# Fitting an antibody Fv to a protein adenylyltransferase

The surface this antibody Fv covered on its target, a protein adenylyltransferase, was mostly helical, with leucines and valines set among charged side chains. A script made substitutions step by step, each time on the running best. Every structure and change in binding described here came from computational prediction, with nothing observed in an experiment.

Target sequence: MSKEEIFEKIARLLKNRGVRKVAVFGSYVRGEEKPESDIDIIVEFSERKSLLELVKIERELSEVLGIKVDLLTEKSISPYLIDTIKREMKVIYG

Starting Fv: VH: QVQLVQSGAEVKKPGASVKVSCKASGYTFDDELYNWMRQAPGQGLEWMGWIFYYDGKTTYADKFQGRVTFTLDTSISTAYMELSRLRSDDTAVYYCARKDDDGVPAFAYWGQGTLVTVSS VL: DVVMTQSPLSLPVTLGQPASISCRSSQSLVYKYGVSFLHWYLQKPGQSPQLLIYLASFRYSGVPDRFSGSGSGTDFTLKISRVEAEDVGVYYCMQGLERPYTFGQGTKLEIK

In silico complex, binder last:
């Protein structure tokens, strides 16, 4: 599965769960990913999600992709890192 | 509500194959994993694998790898499980199941089960 | 594979009395946020399994509040505060964290 196919699949799956914006960052954007690398995703939901809902969504993504997914919201990211992530991220939906 | 309706009971001889259907109705189902389990008479449940409805990608439990095939016919909202080279210890009730969408990561919807009997 | 071990395997109970079923996993089932991927199902006689409890402690929709789940990590308990005739069947725990997903052996609950 190409990176473009992975990103399209992520965008589709998250679109169905009420997202406004989806971006990828980290090793998959920098081309540094290894077979065991997580795919790092930052999402903005239209409505607040519970921690249980986030766990379900993250596990579903990981299962259908076959790639370990780290699903984050902007509020869950350290203030020291958020600006760096926003500069490197690739918006795939929104 | 999602309903999963499976095909009827089958009697097969050793060495044959069986194909069980699981038709979904209610919600359609295009971004869910459809799981297959089986239960031998008087025994517990055993997970066989899943198929992702959207792209048809499959995952099989190692025990069934090489003998089981999951497929879809999206035009009739149906998942299939085919088990080949049947043995008498494949006699079991076979179930399809899927998770609920509402933050519940467990099998909320189960088919009624399909008894497959393998006897000489 | 993660081994799920239930105790007891047979549970005769008097109507109206409490019941308790134990489930242990060979590995921790803890995921992010302290969530344990342990689920409980009831299979009534002649029926397919039905979901009772998910993520160790959350009742699925429509499940009576006499059912409760507790535990984390490797040790889990299902309790029924007052057993009713409709509670007869086989109870299974299942882990949903690591493939292959695995079930306990089942606990057969019967009315004395």
């Amino acid at each position: 599965m190409s990176k473009e196919e992975i990103f399209e699949k992520i965008a589709r799956l998250l679109k169905n769960r009420g997202v406004r914006k989806v971006a990828v960052f980290g090793s998959y954007v920098r081309g540094e990913e290894k077979p065991e690398s997580d795919i790092d995703i930052i999402v903005e939901f239209s409505e607040r999600k519970s921690l249980l809902e986030l766990v379900k969504i993250e596990r579903e993504l990981s299962e259908v992709l076959g790639i370990k997914v780290d699903l984050l919201t902007e509020k869950s990211i350290s203030p020291y890192l958020i600006d760096t992530i926003k500069r490197e991220m690739k918006v795939i939906y929104g | 509500q999602v309903q999963l309706v499976q095909s009827g009971a089958e009697v097969k001889k050793p060495g044959a194959s069986v194909k069980v259907s699981c038709k979904a109705s209610g919600y359609t189902f295009d971004d869910e994993l459809y799981n297959w389990m089986r239960q031998a008479p008087g025994q517990g449940l055993e997970w066989m694998g899943w198929i992702f409805y959207y792209d048809g990608k499959t995952t099989y439990a190692d025990k069934f790898q090489g003998r089981v095939t999951f497929t879809l016919d999206t035009s009739i909202s149906t998942a299939y499980m085919e088990l080949s080279r049947l043995r008498s210890d494949d006699t079991a009730v076979y179930y399809c199941a899927r998770k609920d969408d509402d933050g519940v990561p467990a099998f909320a919807y189960w088919g009624q089960g399909t008894l497959v009997t393998v006897s000489s | 594979d993660v081994v799920m071990t239930q105790s007891p395997l047979s549970l005769p109970v008097t109507l109206g009395q409490p019941a308790s079923i134990s489930c242990r996993s060979s590995q921790s089932l803890v995921y992010k946020y302290g969530v344990s991927f342990l689920h409980w199902y009831l299979q009534k006689p002649g029926q397919s399994p039905q979901l009772l409890i998910y993520l160790a402690s959350f009742r699925y929709s429509g499940v009576p509040d006499r059912f409760s789940g507790s535990g984390s990590g490797t040790d889990f308990t299902l309790k029924i505060s007052r057993v009713e005739a409709e509670d007869v069947g086989v109870y299974y725990c299942m882990q949903g964290l690591e493939r292959p997903y695995t079930f306990g052996q089942g606990t057969k609950l019967e009315i004395k």

Binder residues are marked HC (heavy chain) or LC (light chain), and unmarked residues belong to the target. Numbering runs sequentially along each chain, without an antibody scheme.

At the start, the HC loops reached from the target's Lys9 and Arg12 across to Glu63 and Val64. The LC loops mainly covered the stretch from Leu51 to Arg59.

1. HC Asp31 to Phe, in CDR-H1, ranked better and became the running best. The aspartate had hydrogen-bonded to Asn16, whereas the ring lay against Lys9, Arg12, Leu13 and Val64. Covering two hydrophobic residues and the carbon stems of two basic ones probably outweighed the lost bond. Nearby, HC Phe29 gained contact with Asn16, and HC Leu33 drew away from Val64.

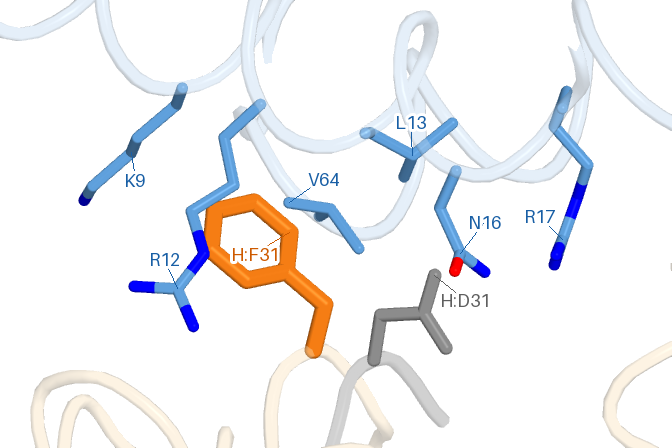
HC Asp31 to Phe, with the old side chain gray, the new one orange, and target residues including Lys9, Arg12, Leu13 and Val64 blue. Only one of the repeated predictions is pictured each time, with dashes for its possible hydrogen bonds; a bond that most other predictions lack is treated as absent in the text.

2. HC Asp101 to Glu, in CDR-H3, was expected to help and was carried forward. Both versions made a backbone hydrogen bond to the target's Arg17, so the contacts did not explain the advantage of the longer acid.

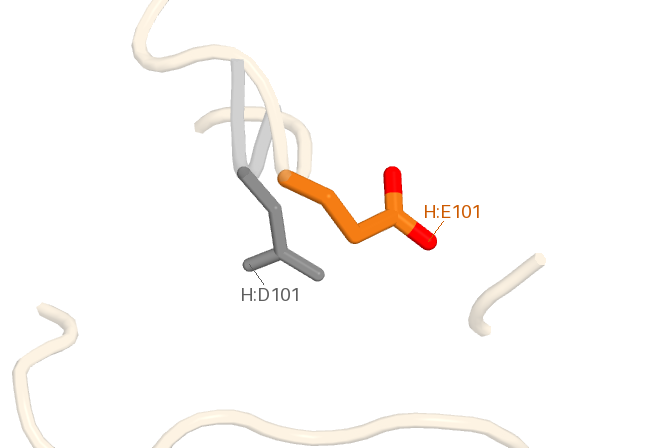
HC Asp101 to Glu, with no target residue near enough to draw.

3. HC Glu101 to Phe ranked about level with the running best, so the glutamate stayed. The backbone bond to Arg17 gave way to a glancing contact, suggesting that neither that bond nor the negative charge was essential.

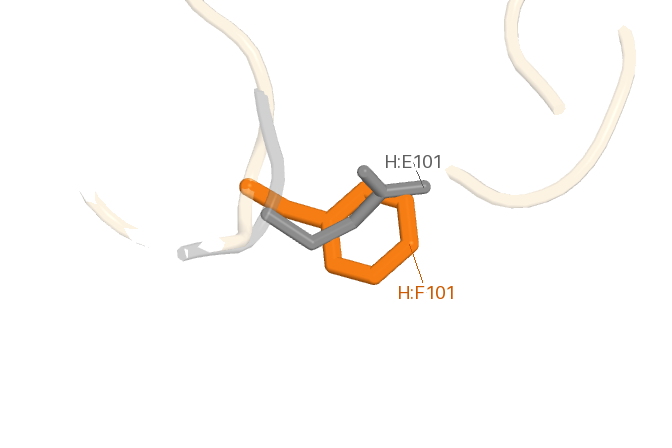
HC Glu101 to Phe, with no target residue within drawing range.

4. HC Gly103 to Ser, in CDR-H3, ranked far worse and was dropped. Glycine had only brushed Arg17, Lys56 and Glu60, while serine sat against Leu52 and Glu53. Contacts shifted elsewhere too: HC Asp30 lost its salt bridge to Arg12, and HC Phe31 traded Lys9 and Arg12 for Asn16. Glycine may have permitted a loop shape that serine could not readily adopt.

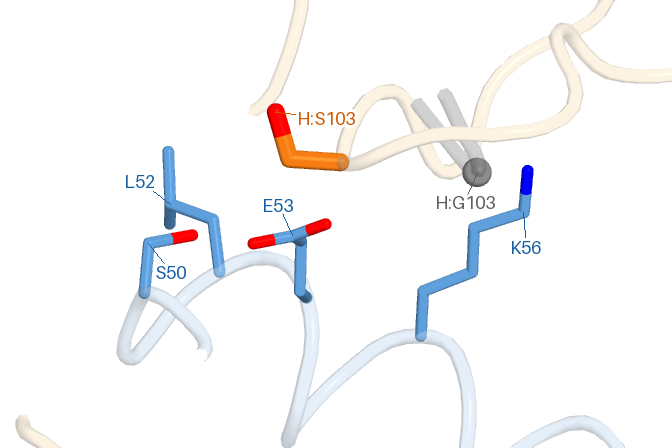
HC Gly103 to Ser near target Leu52, Glu53 and Lys56, with the old binder superimposed on the new pose.

5. LC Leu97 to Ile, in CDR-L3, left the ranking essentially unchanged and was not kept. Both residues hydrogen-bonded to Arg59 through the backbone, an interaction that need not depend on side-chain branching.

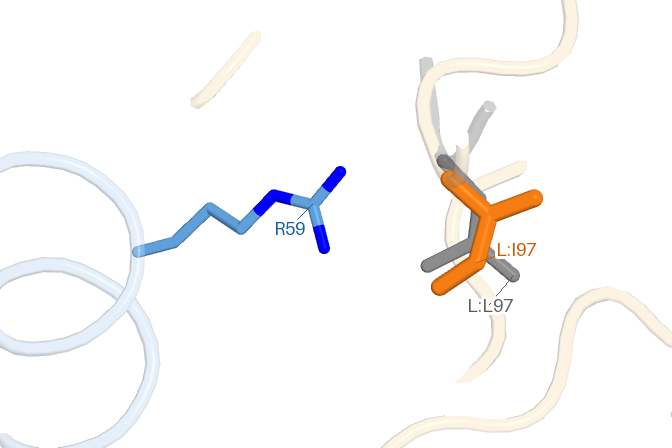
LC Leu97 to Ile beside target Arg59.

6. LC Val35 to Arg, in CDR-L1, was expected to hurt badly and was discarded. Valine had rested against the target's Val55. A long, charged side chain plausibly suited that hydrophobic spot poorly, but the variant could not be placed reliably on the target, leaving its contacts unknown.

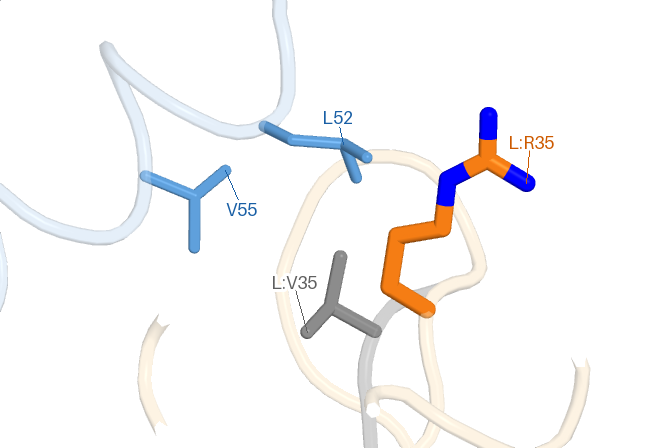
LC Val35 to Arg with target Leu52 and Val55.

7. HC Asp102 to Glu, in CDR-H3, ranked about the same, and the aspartate remained. It had only grazed Arg17 and Lys56, and glutamate found no lasting partner, so there was apparently little to lose.

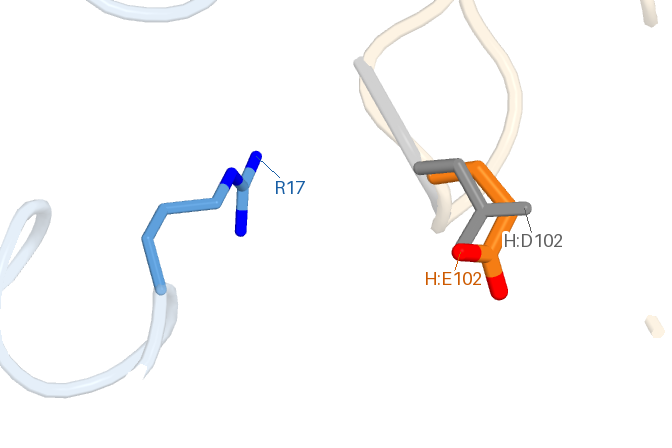
HC Asp102 to Glu near target Arg17.

8. HC Leu33 to Arg, in CDR-H1, ranked much worse and was rejected. Like leucine in this comparison, arginine touched Glu63 and Val64, and it added a salt bridge to Glu63. The contacts alone did not account for the drop, though burying a bulky charged group may have cost more than the bridge returned.

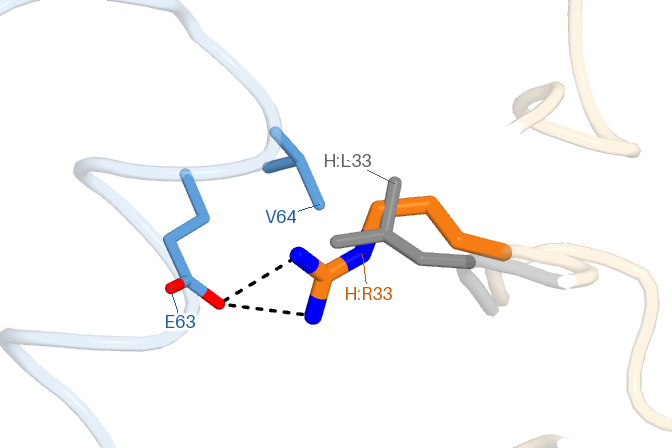
HC Leu33 to Arg with target Glu63 and Val64.

9. HC Leu33 to Trp was expected to hurt, so leucine stayed again. Tryptophan kept the contact with Glu63 but lost Val64, and HC Asp55 came close to the like-charged Glu5. Together with the arginine result, this suggested a site poorly suited to side chains larger than leucine.

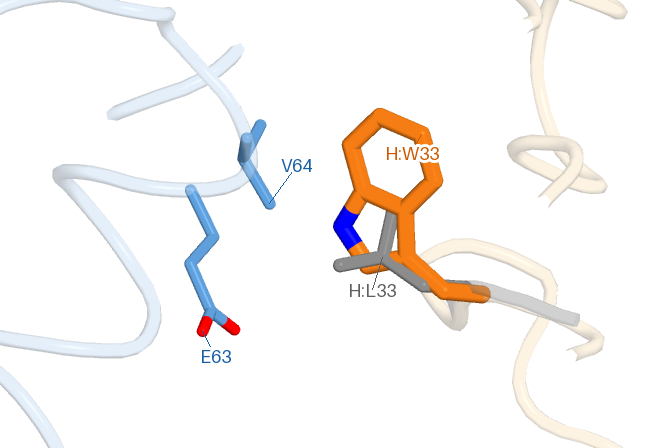
HC Leu33 to Trp with target Glu63 and Val64.

10. HC Lys99 to Pro, at the base of CDR-H3, ranked worse and was set aside. Lysine had formed a salt bridge with Glu63, while proline held no stable contact with the target. The lost charge pair, a stiffer backbone or both could have been responsible, despite a new contact between LC Leu55 and the target's Lys56.

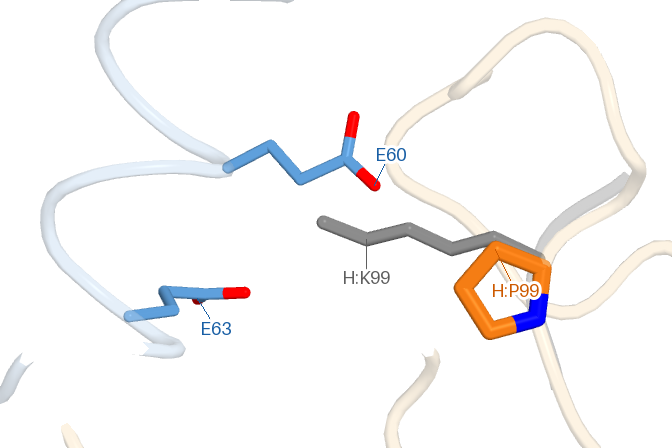
HC Lys99 to Pro near target Glu60 and Glu63.

11. LC Leu97 to Gly made no clear difference to the ranking and was not adopted. The backbone hydrogen bond to Arg59 survived even without a side chain. As with isoleucine, the main chain seemed to do the work here.

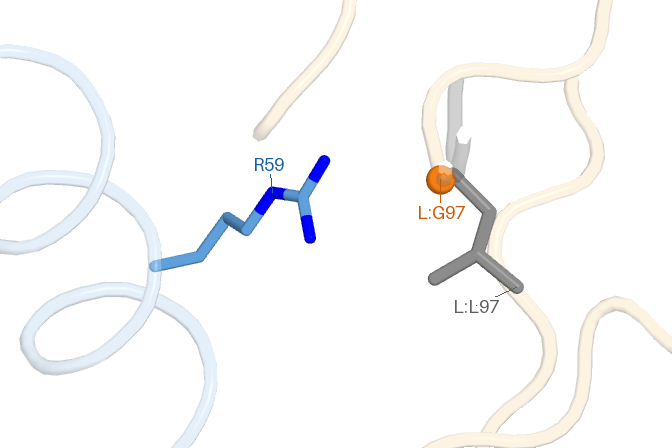
LC Leu97 to Gly beside target Arg59.

12. HC Phe52 to Leu, in CDR-H2, and LC Lys32 to Tyr, in CDR-L1, together ranked on a par with the running best, and neither was kept. Leucine preserved the contact with Val64. Tyrosine still lay against Glu58 and also reached Lys68, but gave up lysine's salt bridges to Glu58 and Asp70. HC Pro105 lost touch with Lys56. The substitutions may each have been neutral, or may have offset one another.

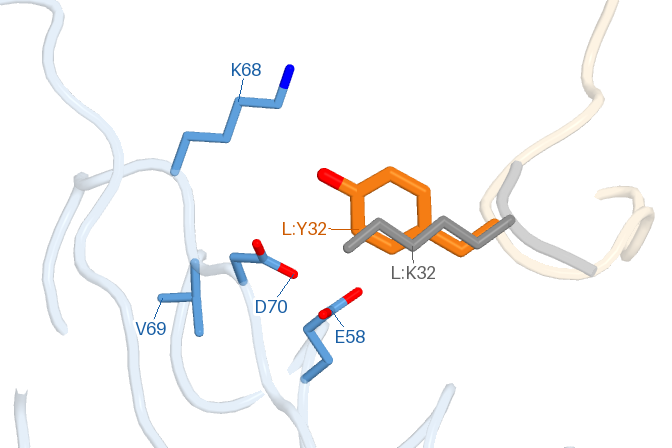
LC Lys32 to Tyr among target Glu58, Lys68, Val69 and Asp70.

13. HC Trp50 to Tyr, in CDR-H2, was expected neither to help nor to hurt, so tryptophan remained. The larger ring had pressed against Glu63, which tyrosine only skimmed. Close packing there apparently mattered little.

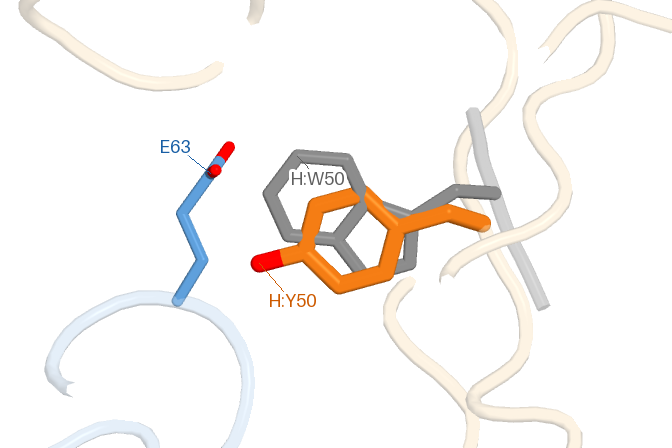
HC Trp50 to Tyr beside target Glu63.

14. LC Tyr33 to Asn, in CDR-L1, ranked much as before and was not carried forward. Tyrosine had covered Leu51 and Val55, whereas asparagine reached only Leu51. A new hydrogen bond from LC Lys32 to the backbone of Val69 may have compensated.

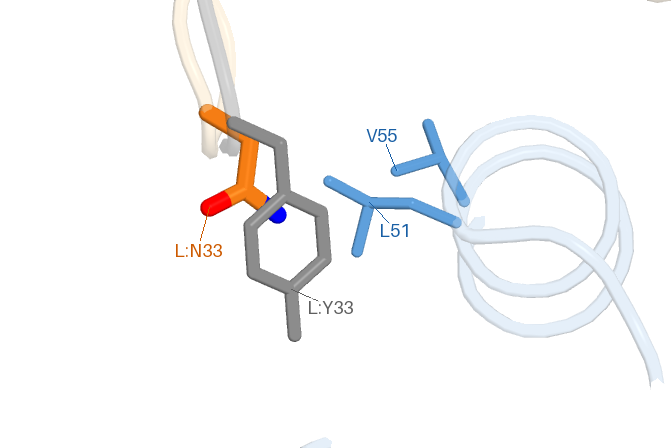
LC Tyr33 to Asn with target Leu51 and Val55.

15. HC Phe29 to Ser, in CDR-H1, and HC Val104 to Glu, in CDR-H3, ranked better as a pair, and both entered the running best. Serine gave up phenylalanine's contact with Asn16 and found no steady replacement. Valine had scarcely reached Lys56, but glutamate formed a salt bridge with it. That charge pairing was a plausible contributor, although neither substitution was tested alone.

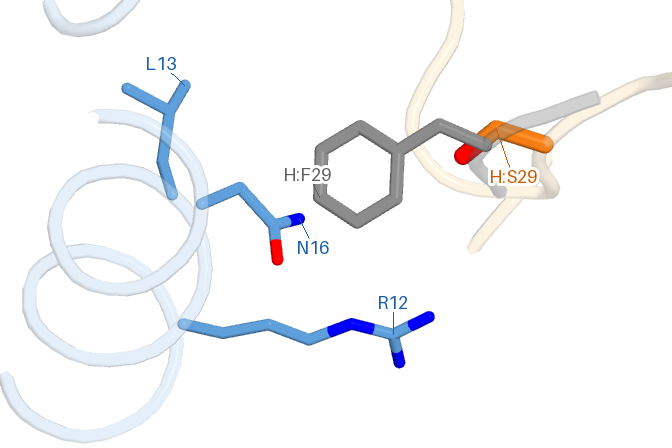
HC Phe29 to Ser near target Arg12, Leu13 and Asn16.

16. LC Phe37 to Tyr, in CDR-L1, ranked worse and was dropped. Phenylalanine had lain against both Val55 and Arg59, but tyrosine kept only Arg59, while LC Leu55 picked up a contact with Lys56. The added hydroxyl may have nudged the ring away from the hydrophobic valine.

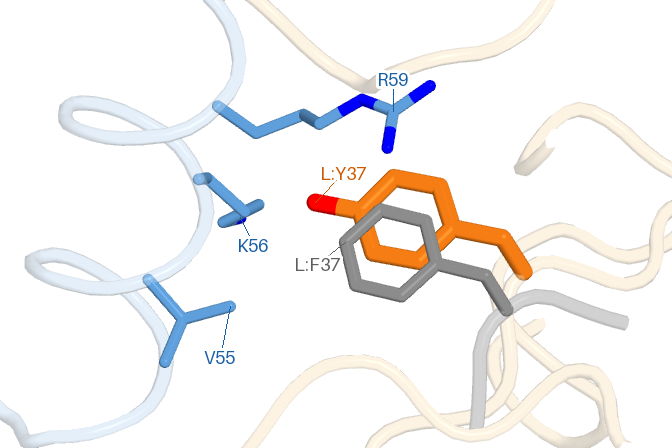
LC Phe37 to Tyr with target Val55, Lys56 and Arg59.

The best design overall came from step 15 and ranked far better than the start, with moderate confidence in its predicted interface. It carried HC Phe29 to Ser, HC Asp31 to Phe, HC Asp101 to Glu and HC Val104 to Glu.

Final Fv: VH: QVQLVQSGAEVKKPGASVKVSCKASGYTSDFELYNWMRQAPGQGLEWMGWIFYYDGKTTYADKFQGRVTFTLDTSISTAYMELSRLRSDDTAVYYCARKDEDGEPAFAYWGQGTLVTVSS VL: DVVMTQSPLSLPVTLGQPASISCRSSQSLVYKYGVSFLHWYLQKPGQSPQLLIYLASFRYSGVPDRFSGSGSGTDFTLKISRVEAEDVGVYYCMQGLERPYTFGQGTKLEIK

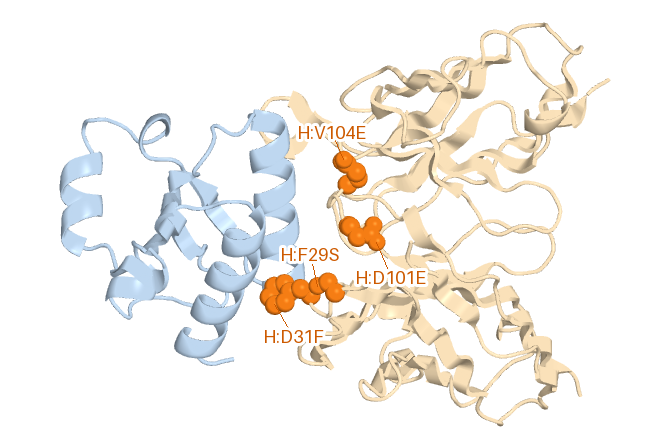
The final complex, with the target pale blue, the binder pale orange and the side chains that differ from the start as orange spheres.

For this target, the predictions favored hydrophobic side chains fitted to its nonpolar patches. These included an aromatic ring at HC 31 against Lys9, Arg12 and Leu13, leucine at HC 33 beside Val64, and LC Val35 and LC Phe37 against Val55.

The favored design also paired charges. HC Lys99 met Glu60 in the final model, having earlier met Glu63, and HC Glu104 met Lys56, though its individual benefit was unresolved. HC Asp30 and HC Asp55 bridged to Arg12 and Lys9 but were never varied. LC 97 appeared to need only its backbone to hold Arg59, while HC 50, HC 102 and LC 33 tolerated the replacements tried.

The predictions argued against enlarging HC Leu33, putting arginine at LC 35, adding a hydroxyl to LC Phe37, or disturbing CDR-H3 with proline at HC 99 or serine in place of HC Gly103.